# Nanobody variants against Immunity protein 51

Target, Immunity protein 51 from Streptosporangiaceae: MIAFDGIFYRITDPEFEMTIPAWDGHEPDTADEADATITFRDGSRRYATFMTMDVVRRNMDKNVRTGECLGGRYFWCSDLIIIRDAGFDSMAAAIRDLISSGDIEGACGLLAPDDDDGEK

Starting nanobody, numbered sequentially along the chain: QVQLQESGGGLVQPGGSLRLSCAASGFISRANILSWVRQAPGEGREWVSSIAVASGLTYYADSVKGRFTIARDNVKNTLYLLMDSLKSDDTAVYYCARRSLTTGASISWGQGTQVTVSS

In silico complex, binder last:
Amino acid sequence: MIAFDGIFYRITDPEFEMTIPAWDGHEPDTADEADATITFRDGSRRYATFMTMDVVRRNMDKNVRTGECLGGRYFWCSDLIIIRDAGFDSMAAAIRDLISSGDIEGACGLLAPDDDDGEK
Amino acid sequence: QVQLQESGGGLVQPGGSLRLSCAASGFISRANILSWVRQAPGEGREWVSSIAVASGLTYYADSVKGRFTIARDNVKNTLYLLMDSLKSDDTAVYYCARRSLTTGASISWGQGTQVTVSS
Repeated sequence: MIAFDGIFYRITDPEFEMTIPAWDGHEPDTADEADATITFRDGSRRYATFMTMDVVRRNMDKNVRTGECLGGRYFWCSDLIIIRDAGFDSMAAAIRDLISSGDIEGACGLLAPDDDDGEK
Repeated sequence: QVQLQESGGGLVQPGGSLRLSCAASGFISRANILSWVRQAPGEGREWVSSIAVASGLTYYADSVKGRFTIARDNVKNTLYLLMDSLKSDDTAVYYCARRSLTTGASISWGQGTQVTVSS
């Protein structure tokens, strides 16, 4: 189930809730990248960065132009999951599979409380 | 609590450039989205640009694409908006905003800085 509050999409699964900011031109069915927070049933939270190969390629091409990452000779960001198909369903399916396989902890970094809003 | 303070606004001629700054006092999480939002007199708020802290991905409204650049200085914990080729339609109060990607996410707003594009 996907809910929208005007700012964030919230994707609800029996085992987790995924929160993704909404952008112009990024709809639930066609979004090819997302920064997401994954909240589990025990209240713990993890981070995921989803990109299609096209998004990775576009960022590497930008880096050729700017000189970043050795002029685009590599690409990195934390907690990256590369999806073949665009859409929030593909992203949620990846998280479900990583939970099922026991790989979620290796794929998605744990968020501390101050990674949310900052203390005080 | 994150407190945000904008600066760098002013009066500029059409075609001119400005750099807005937003200094954050307090913690900025990798789970945050930092944004510029503007409000012209008598109008609602209009989203301008965002940067996702973790991925570094940037996003722009169509009205500013190609003319504005959002950037972040991680060391100084400062968000920038570099505005080129300014038009009279860009006249507005520009706000810096921080949003968390987690449950109970709220928006922290700055107080705004006035940009006026006038011949």

All structures and changes in binding here are computed predictions, not measurements.

## 1. L57Y

The L57Y variant is one to drop, as it is predicted to bind worse than the start. In the binder's CDR2, L57 rests against target E33 and M51. The tyrosine design has no reliable pose, so a poor fit for the larger ring is only a guess.

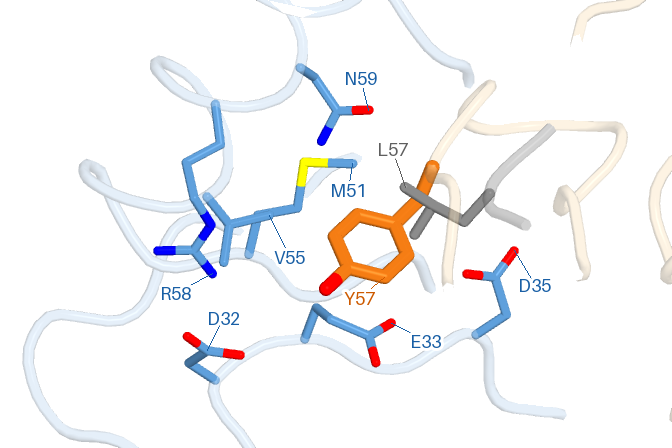
L57Y near target E33, M51 and V55, with the old side chain gray, the new one orange and target residues blue. The close-ups each come from a single predicted structure, whose polar contacts are dashed; the discussion ignores those that don't recur across predictions.

## 2. Y59S/S100T

Think of Y59S/S100T as a downgrade to predicted binding. CDR2 residue Y59 lies against target W23 and E33 and hydrogen-bonds to E33, while CDR3 residue S100 only grazes target F8, D116 and D117. The variant cannot be placed with confidence. Losing the tyrosine is the likelier cause, but the mutations are not separated.

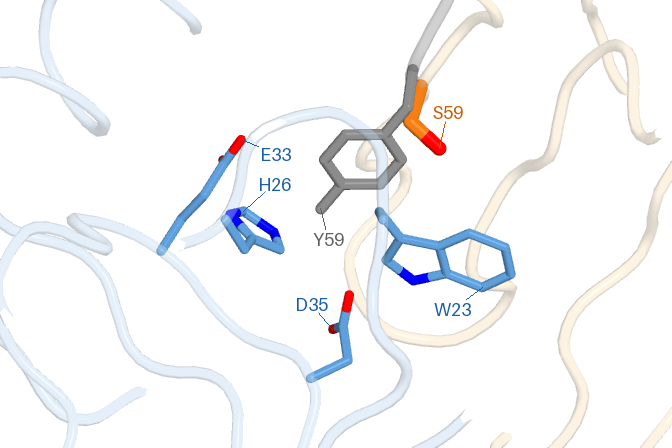
Y59S beside target W23, H26, E33 and D35.

## 3. R30N

Summed up briefly, the prediction for R30N is far worse. In CDR1, R30 forms a salt bridge with target D79 and a hydrogen bond to the backbone of target L110. No dependable pose emerges with asparagine, which is short and neutral and probably cannot replace the pairing with D79.

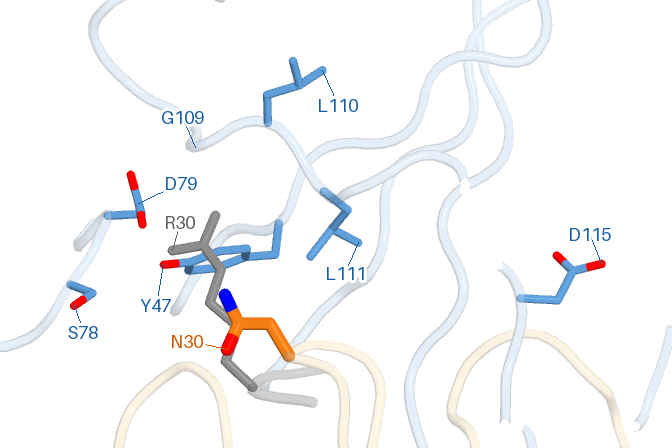
R30N with target Y47, D79, L110 and L111.

## 4. R30K

As a result of R30K, predicted affinity increases. Lysine keeps the salt bridge to target D79, gives up the bond to L110, and settles against target Y47 and L111. This suggests that the positive charge matters most, and that a slimmer side chain fits its hydrophobic neighbours better. This design becomes the incumbent.

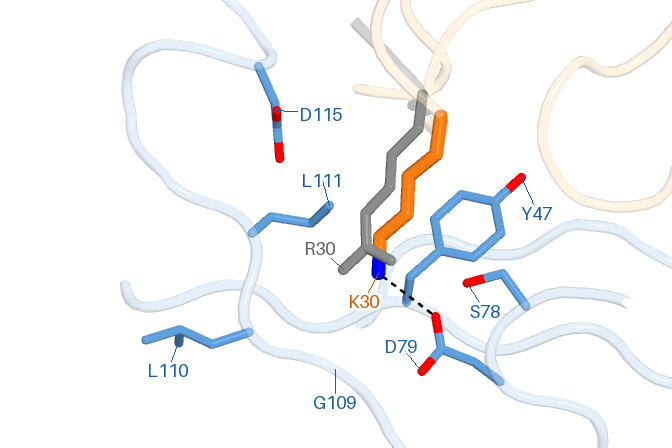
R30K with target Y47, D79, L110 and L111.

## 5. S55L

The change is S55L, and the modelled hold on the target is far looser. CDR2 residue S55 hydrogen-bonds to target D35 through both its backbone and its side chain. The variant's pose is uncertain, but leucine has no hydroxyl and would presumably crowd the carboxylate with nonpolar bulk.

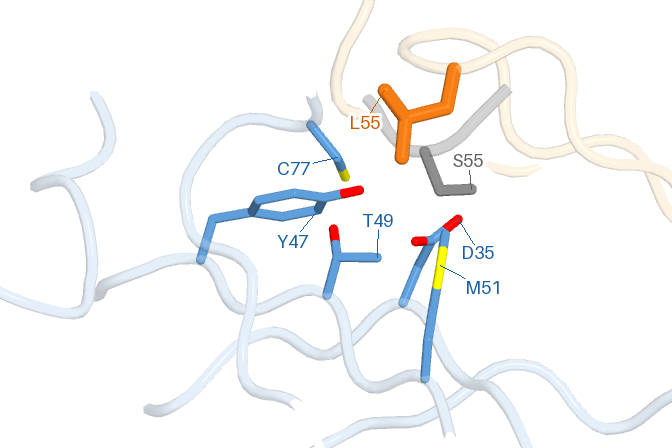
S55L among target D35, Y47, T49 and M51.

## 6. S55H

Introducing S55H into the binder sharply decreases its predicted affinity. Again there is no trustworthy pose. Histidine can donate a hydrogen bond, so polarity alone seems insufficient: the paired bonds to target D35 probably depend on serine's small size and geometry.

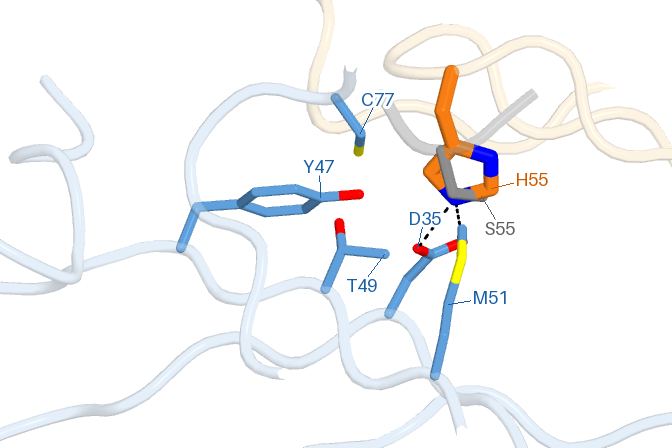
S55H among target D35, Y47, T49 and M51.

## 7. N32K/R98F

The N32K/R98F variant is a drop, with far worse predicted binding. In the incumbent, neither N32 in CDR1 nor R98 in CDR3 touches the target consistently, and the variant finds no convincing pose. The contacts do not explain the loss or show which mutation causes it.

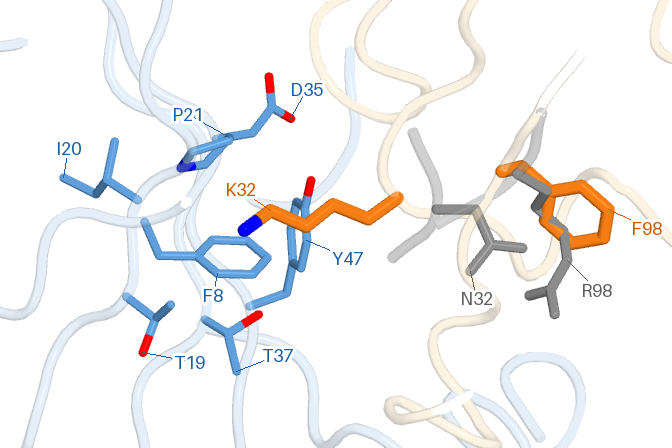
N32K/R98F laid onto the earlier design's pose, with target F8, P21, D35 and Y47.

## 8. I33P

Think of I33P as a large downgrade to expected binding. CDR1 residue I33 makes a hydrophobic contact with target W23, and the proline design cannot be positioned reliably. Proline restricts the backbone and removes its amide hydrogen, so it may distort the loop as well as weaken that contact.

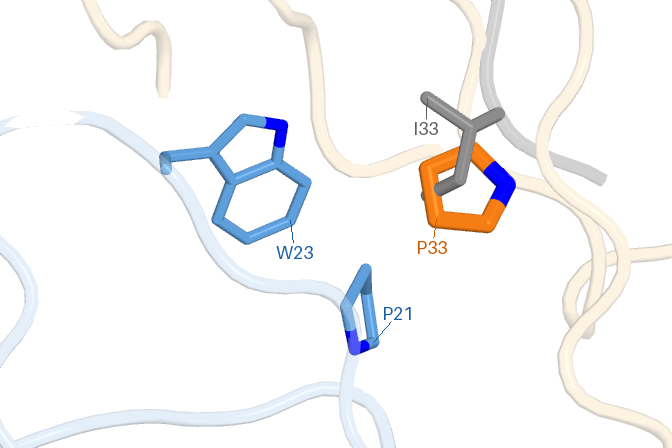
I33P next to target P21 and W23.

## 9. Y59V

The short verdict on Y59V is much worse predicted binding. The variant has no settled pose. Valine lacks both the ring that binder Y59 lays against target W23 and the hydroxyl it offers target E33. This single mutation supports the suspicion that losing Y59 hurts design 2.

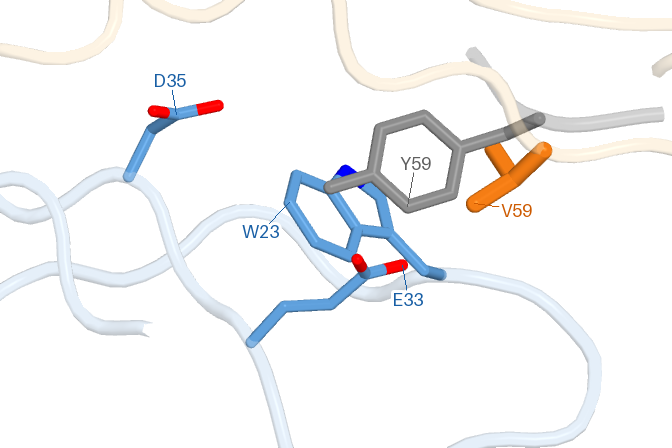
Y59V beside target W23, E33 and D35.

## 10. G56R

As a result of G56R, computed affinity rises. CDR2 residue G56 has no stable contact, whereas arginine reaches target W76, lying against it and hydrogen-bonding to its backbone. The long side chain appears to extend the interface onto this target loop. The incumbent is now R30K/G56R.

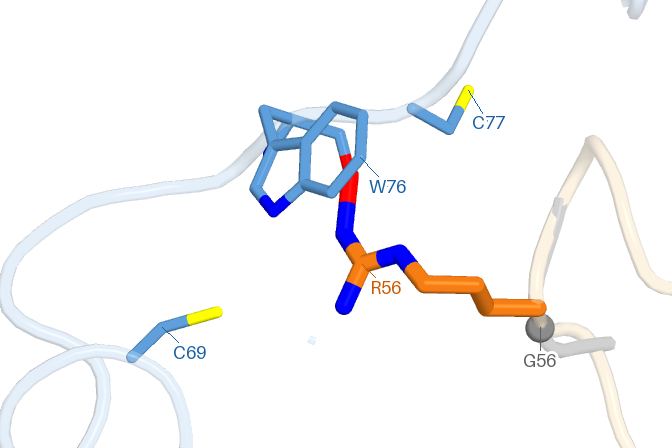
G56R with target C69, W76 and C77.

## 11. N32K

The change is N32K alone, and the predicted grip is far looser. Binder N32 only brushes target D115, and lysine does little more with D115 and E119. However, the pose shifts: binder K30 and A31 leave target Y47, and binder S55 loses its backbone bond to target D35. The damage seems indirect, and N32K could also account for the loss in design 7.

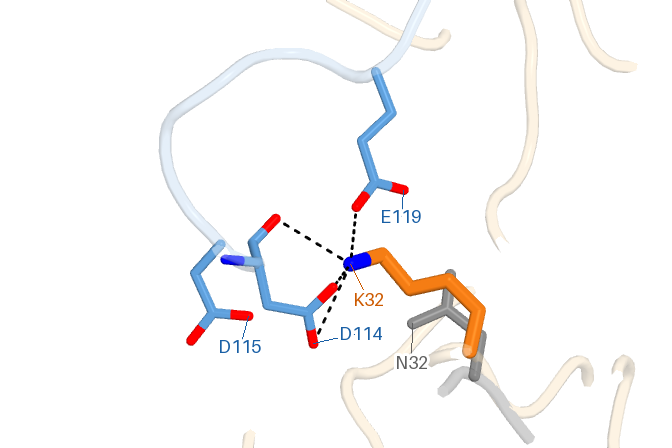
N32K near target D114, D115 and E119.

## 12. L101M/A105G

Introducing L101M/A105G into CDR3 increases predicted affinity. Binder L101 sits against target F8, P21, D35, T37 and Y47, and methionine keeps all of these and adds A36. Binder position 105 trades a faint touch on target D116 for one on F8. Flexible methionine may follow the target's strands more closely, though neither mutation is tested alone. Both join the incumbent.

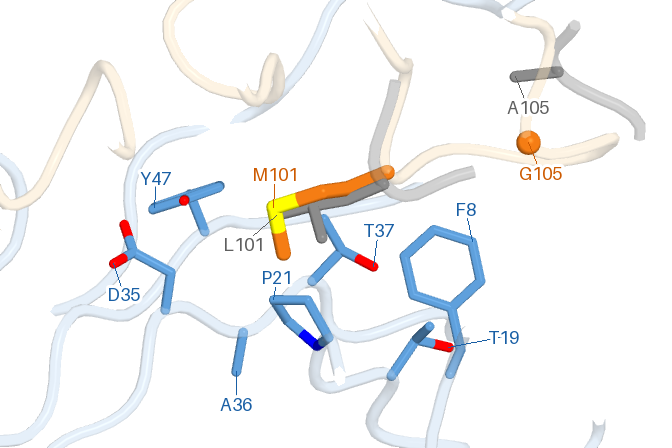
L101M/A105G with target F8, P21, D35, A36, T37 and Y47.

## 13. T102Q

The T102Q variant brings no clear gain or loss in predicted binding. CDR3 residue T102 leans on target R45. Glutamine keeps that contact, reaches target L111 and hydrogen-bonds to the backbone of target A112, while its own backbone bonds to R45. The backbone bond between binder A54 and target S78 disappears, perhaps cancelling these gains. The incumbent stays.

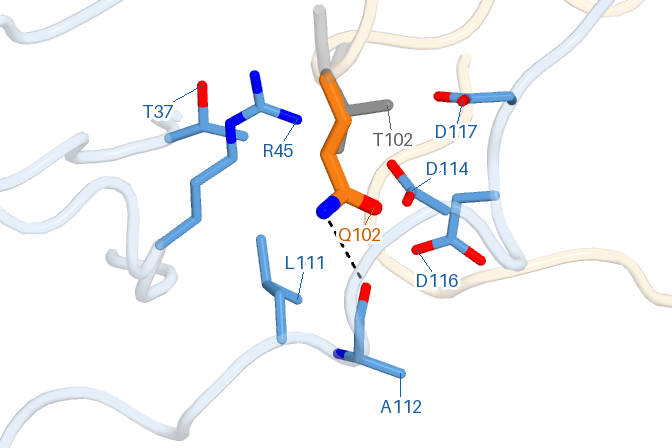
T102Q with target R45, L111 and A112.

## 14. M101R

Think of M101R as a severe downgrade to modelled binding. Arginine forms a salt bridge with target D35 and hydrogen bonds to T37 and the A36 backbone, but no longer covers F8 or P21. Elsewhere, binder S29, A52 and S55 gain contacts, while K30 leaves target L111, T102 leaves target R45, and S55 loses its backbone bond to D35. The new polar bonds apparently cannot repay the lost hydrophobic packing and disturbed neighbours.

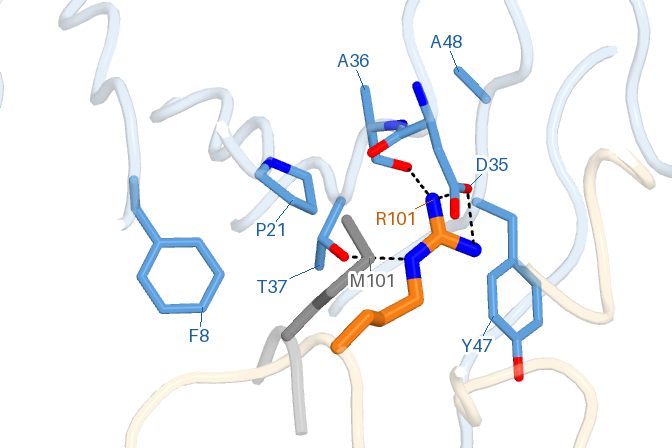
M101R among target F8, P21, D35, A36, T37 and Y47.

## 15. Y59V/T103K

Put briefly, Y59V/T103K is predicted to be far worse. Valine still touches target W23 but loses H26 and E33, and binder W47 also comes off W23, although binder A52 gains target D35. In CDR3, position 103 swaps a glancing contact with target D114 for similar ones with R45 and D117. Given design 9, Y59V is probably enough to explain the result.

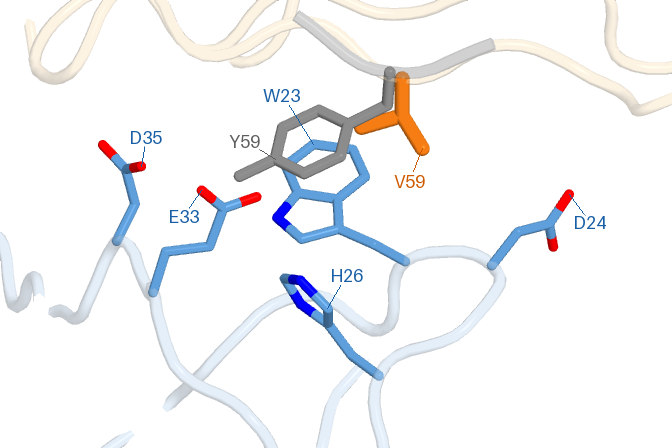
Y59V beside target W23, H26 and E33.

## 16. Y59H

As a result of Y59H, predicted affinity roughly holds. Histidine stays against target W23 and hydrogen-bonds to both W23 and E33, though it loses H26. Binder A52 and L57 pick up target D35 and V55 respectively, and binder A54 loses its bond to target S78. An aromatic ring that can bond to E33 seems to be what this position needs. The incumbent keeps Y59.

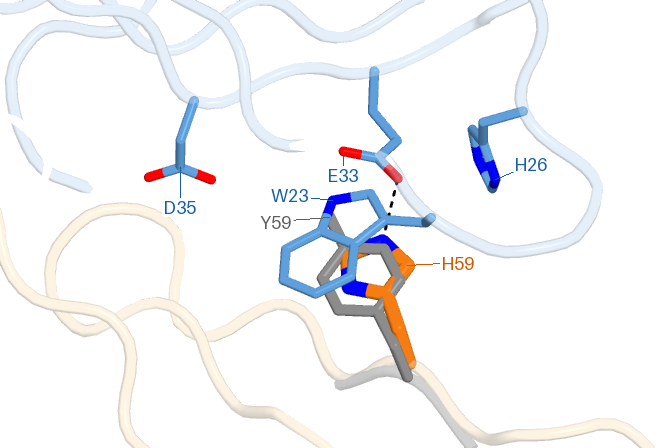
Y59H beside target W23, H26, E33 and D35.

## 17. S50T

The change is S50T, and the computed hold is looser. Both side chains at this CDR2 position touch target W23, but with threonine, binder W47 loses W23 and binder M101 loses target F8. The extra methyl group may nudge a closely fitted patch apart.

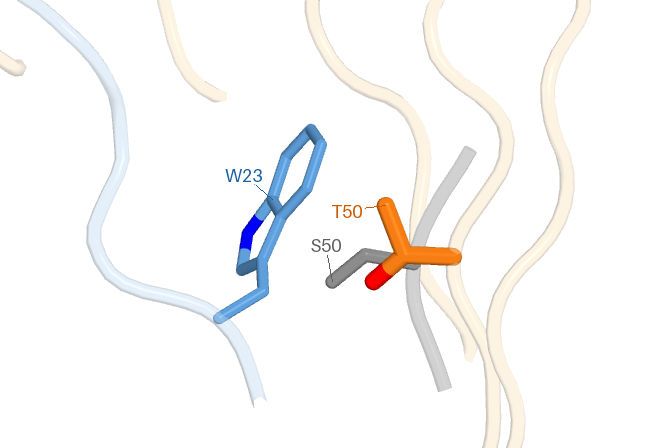
S50T next to target W23.

## 18. T103W

Introducing T103W leaves predicted affinity about the same. Binder T103 only skims target D114, and tryptophan finds no lasting partner. The position probably lies outside the working interface, where extra bulk matters little. The mutation is not carried forward.

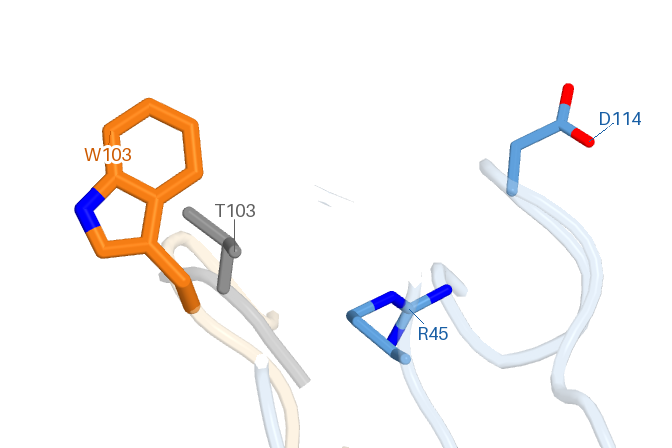
T103W near target R45 and D114.

## Final design

The best design carries R30K/G56R/L101M/A105G. It is predicted to bind far better than the start, and its interface is modelled with confidence.

Final sequence: QVQLQESGGGLVQPGGSLRLSCAASGFISKANILSWVRQAPGEGREWVSSIAVASRLTYYADSVKGRFTIARDNVKNTLYLLMDSLKSDDTAVYYCARRSMTTGGSISWGQGTQVTVSS

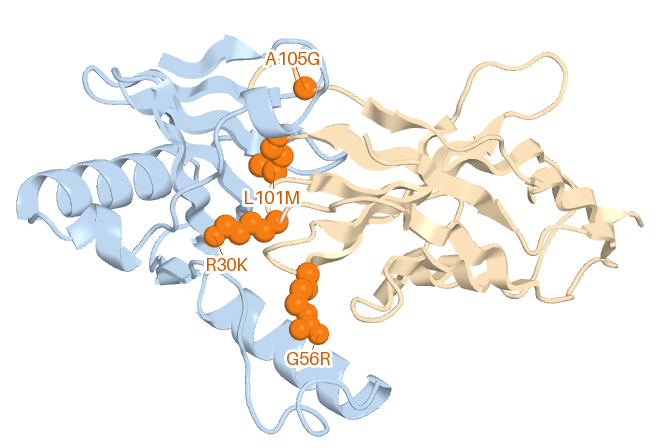
The whole final complex, with the target pale blue, the binder pale orange and side chains that differ from the start as orange spheres.

## What this target wants from a binder

The predictions favor hydrophobic packing supported by a few well-placed polar bonds. Binder position 101 suits a flexible nonpolar side chain, such as methionine, spread across target F8, P21 and Y47. Target W23 is best surrounded by binder I33, framework W47, a small S50, and a tyrosine or histidine at 59 that also hydrogen-bonds to target E33.

Among the polar contacts, the predictions favor a positive charge at binder position 30 for target D79, with lysine ahead of arginine. They also favor serine at 55 for target D35, and arginine at 56 to reach target W76.

On the binder, they argue against larger side chains at 50, 55 and 57, proline at 33, asparagine at 30 and valine at 59. Nearby acidic target residues do not by themselves justify a positive charge, since lysine at 32 and arginine at 101 both greatly weaken predicted binding. Glutamine at 102 and tryptophan at 103 are tolerated without benefit. A new contact appears most useful when it leaves the existing ones in place.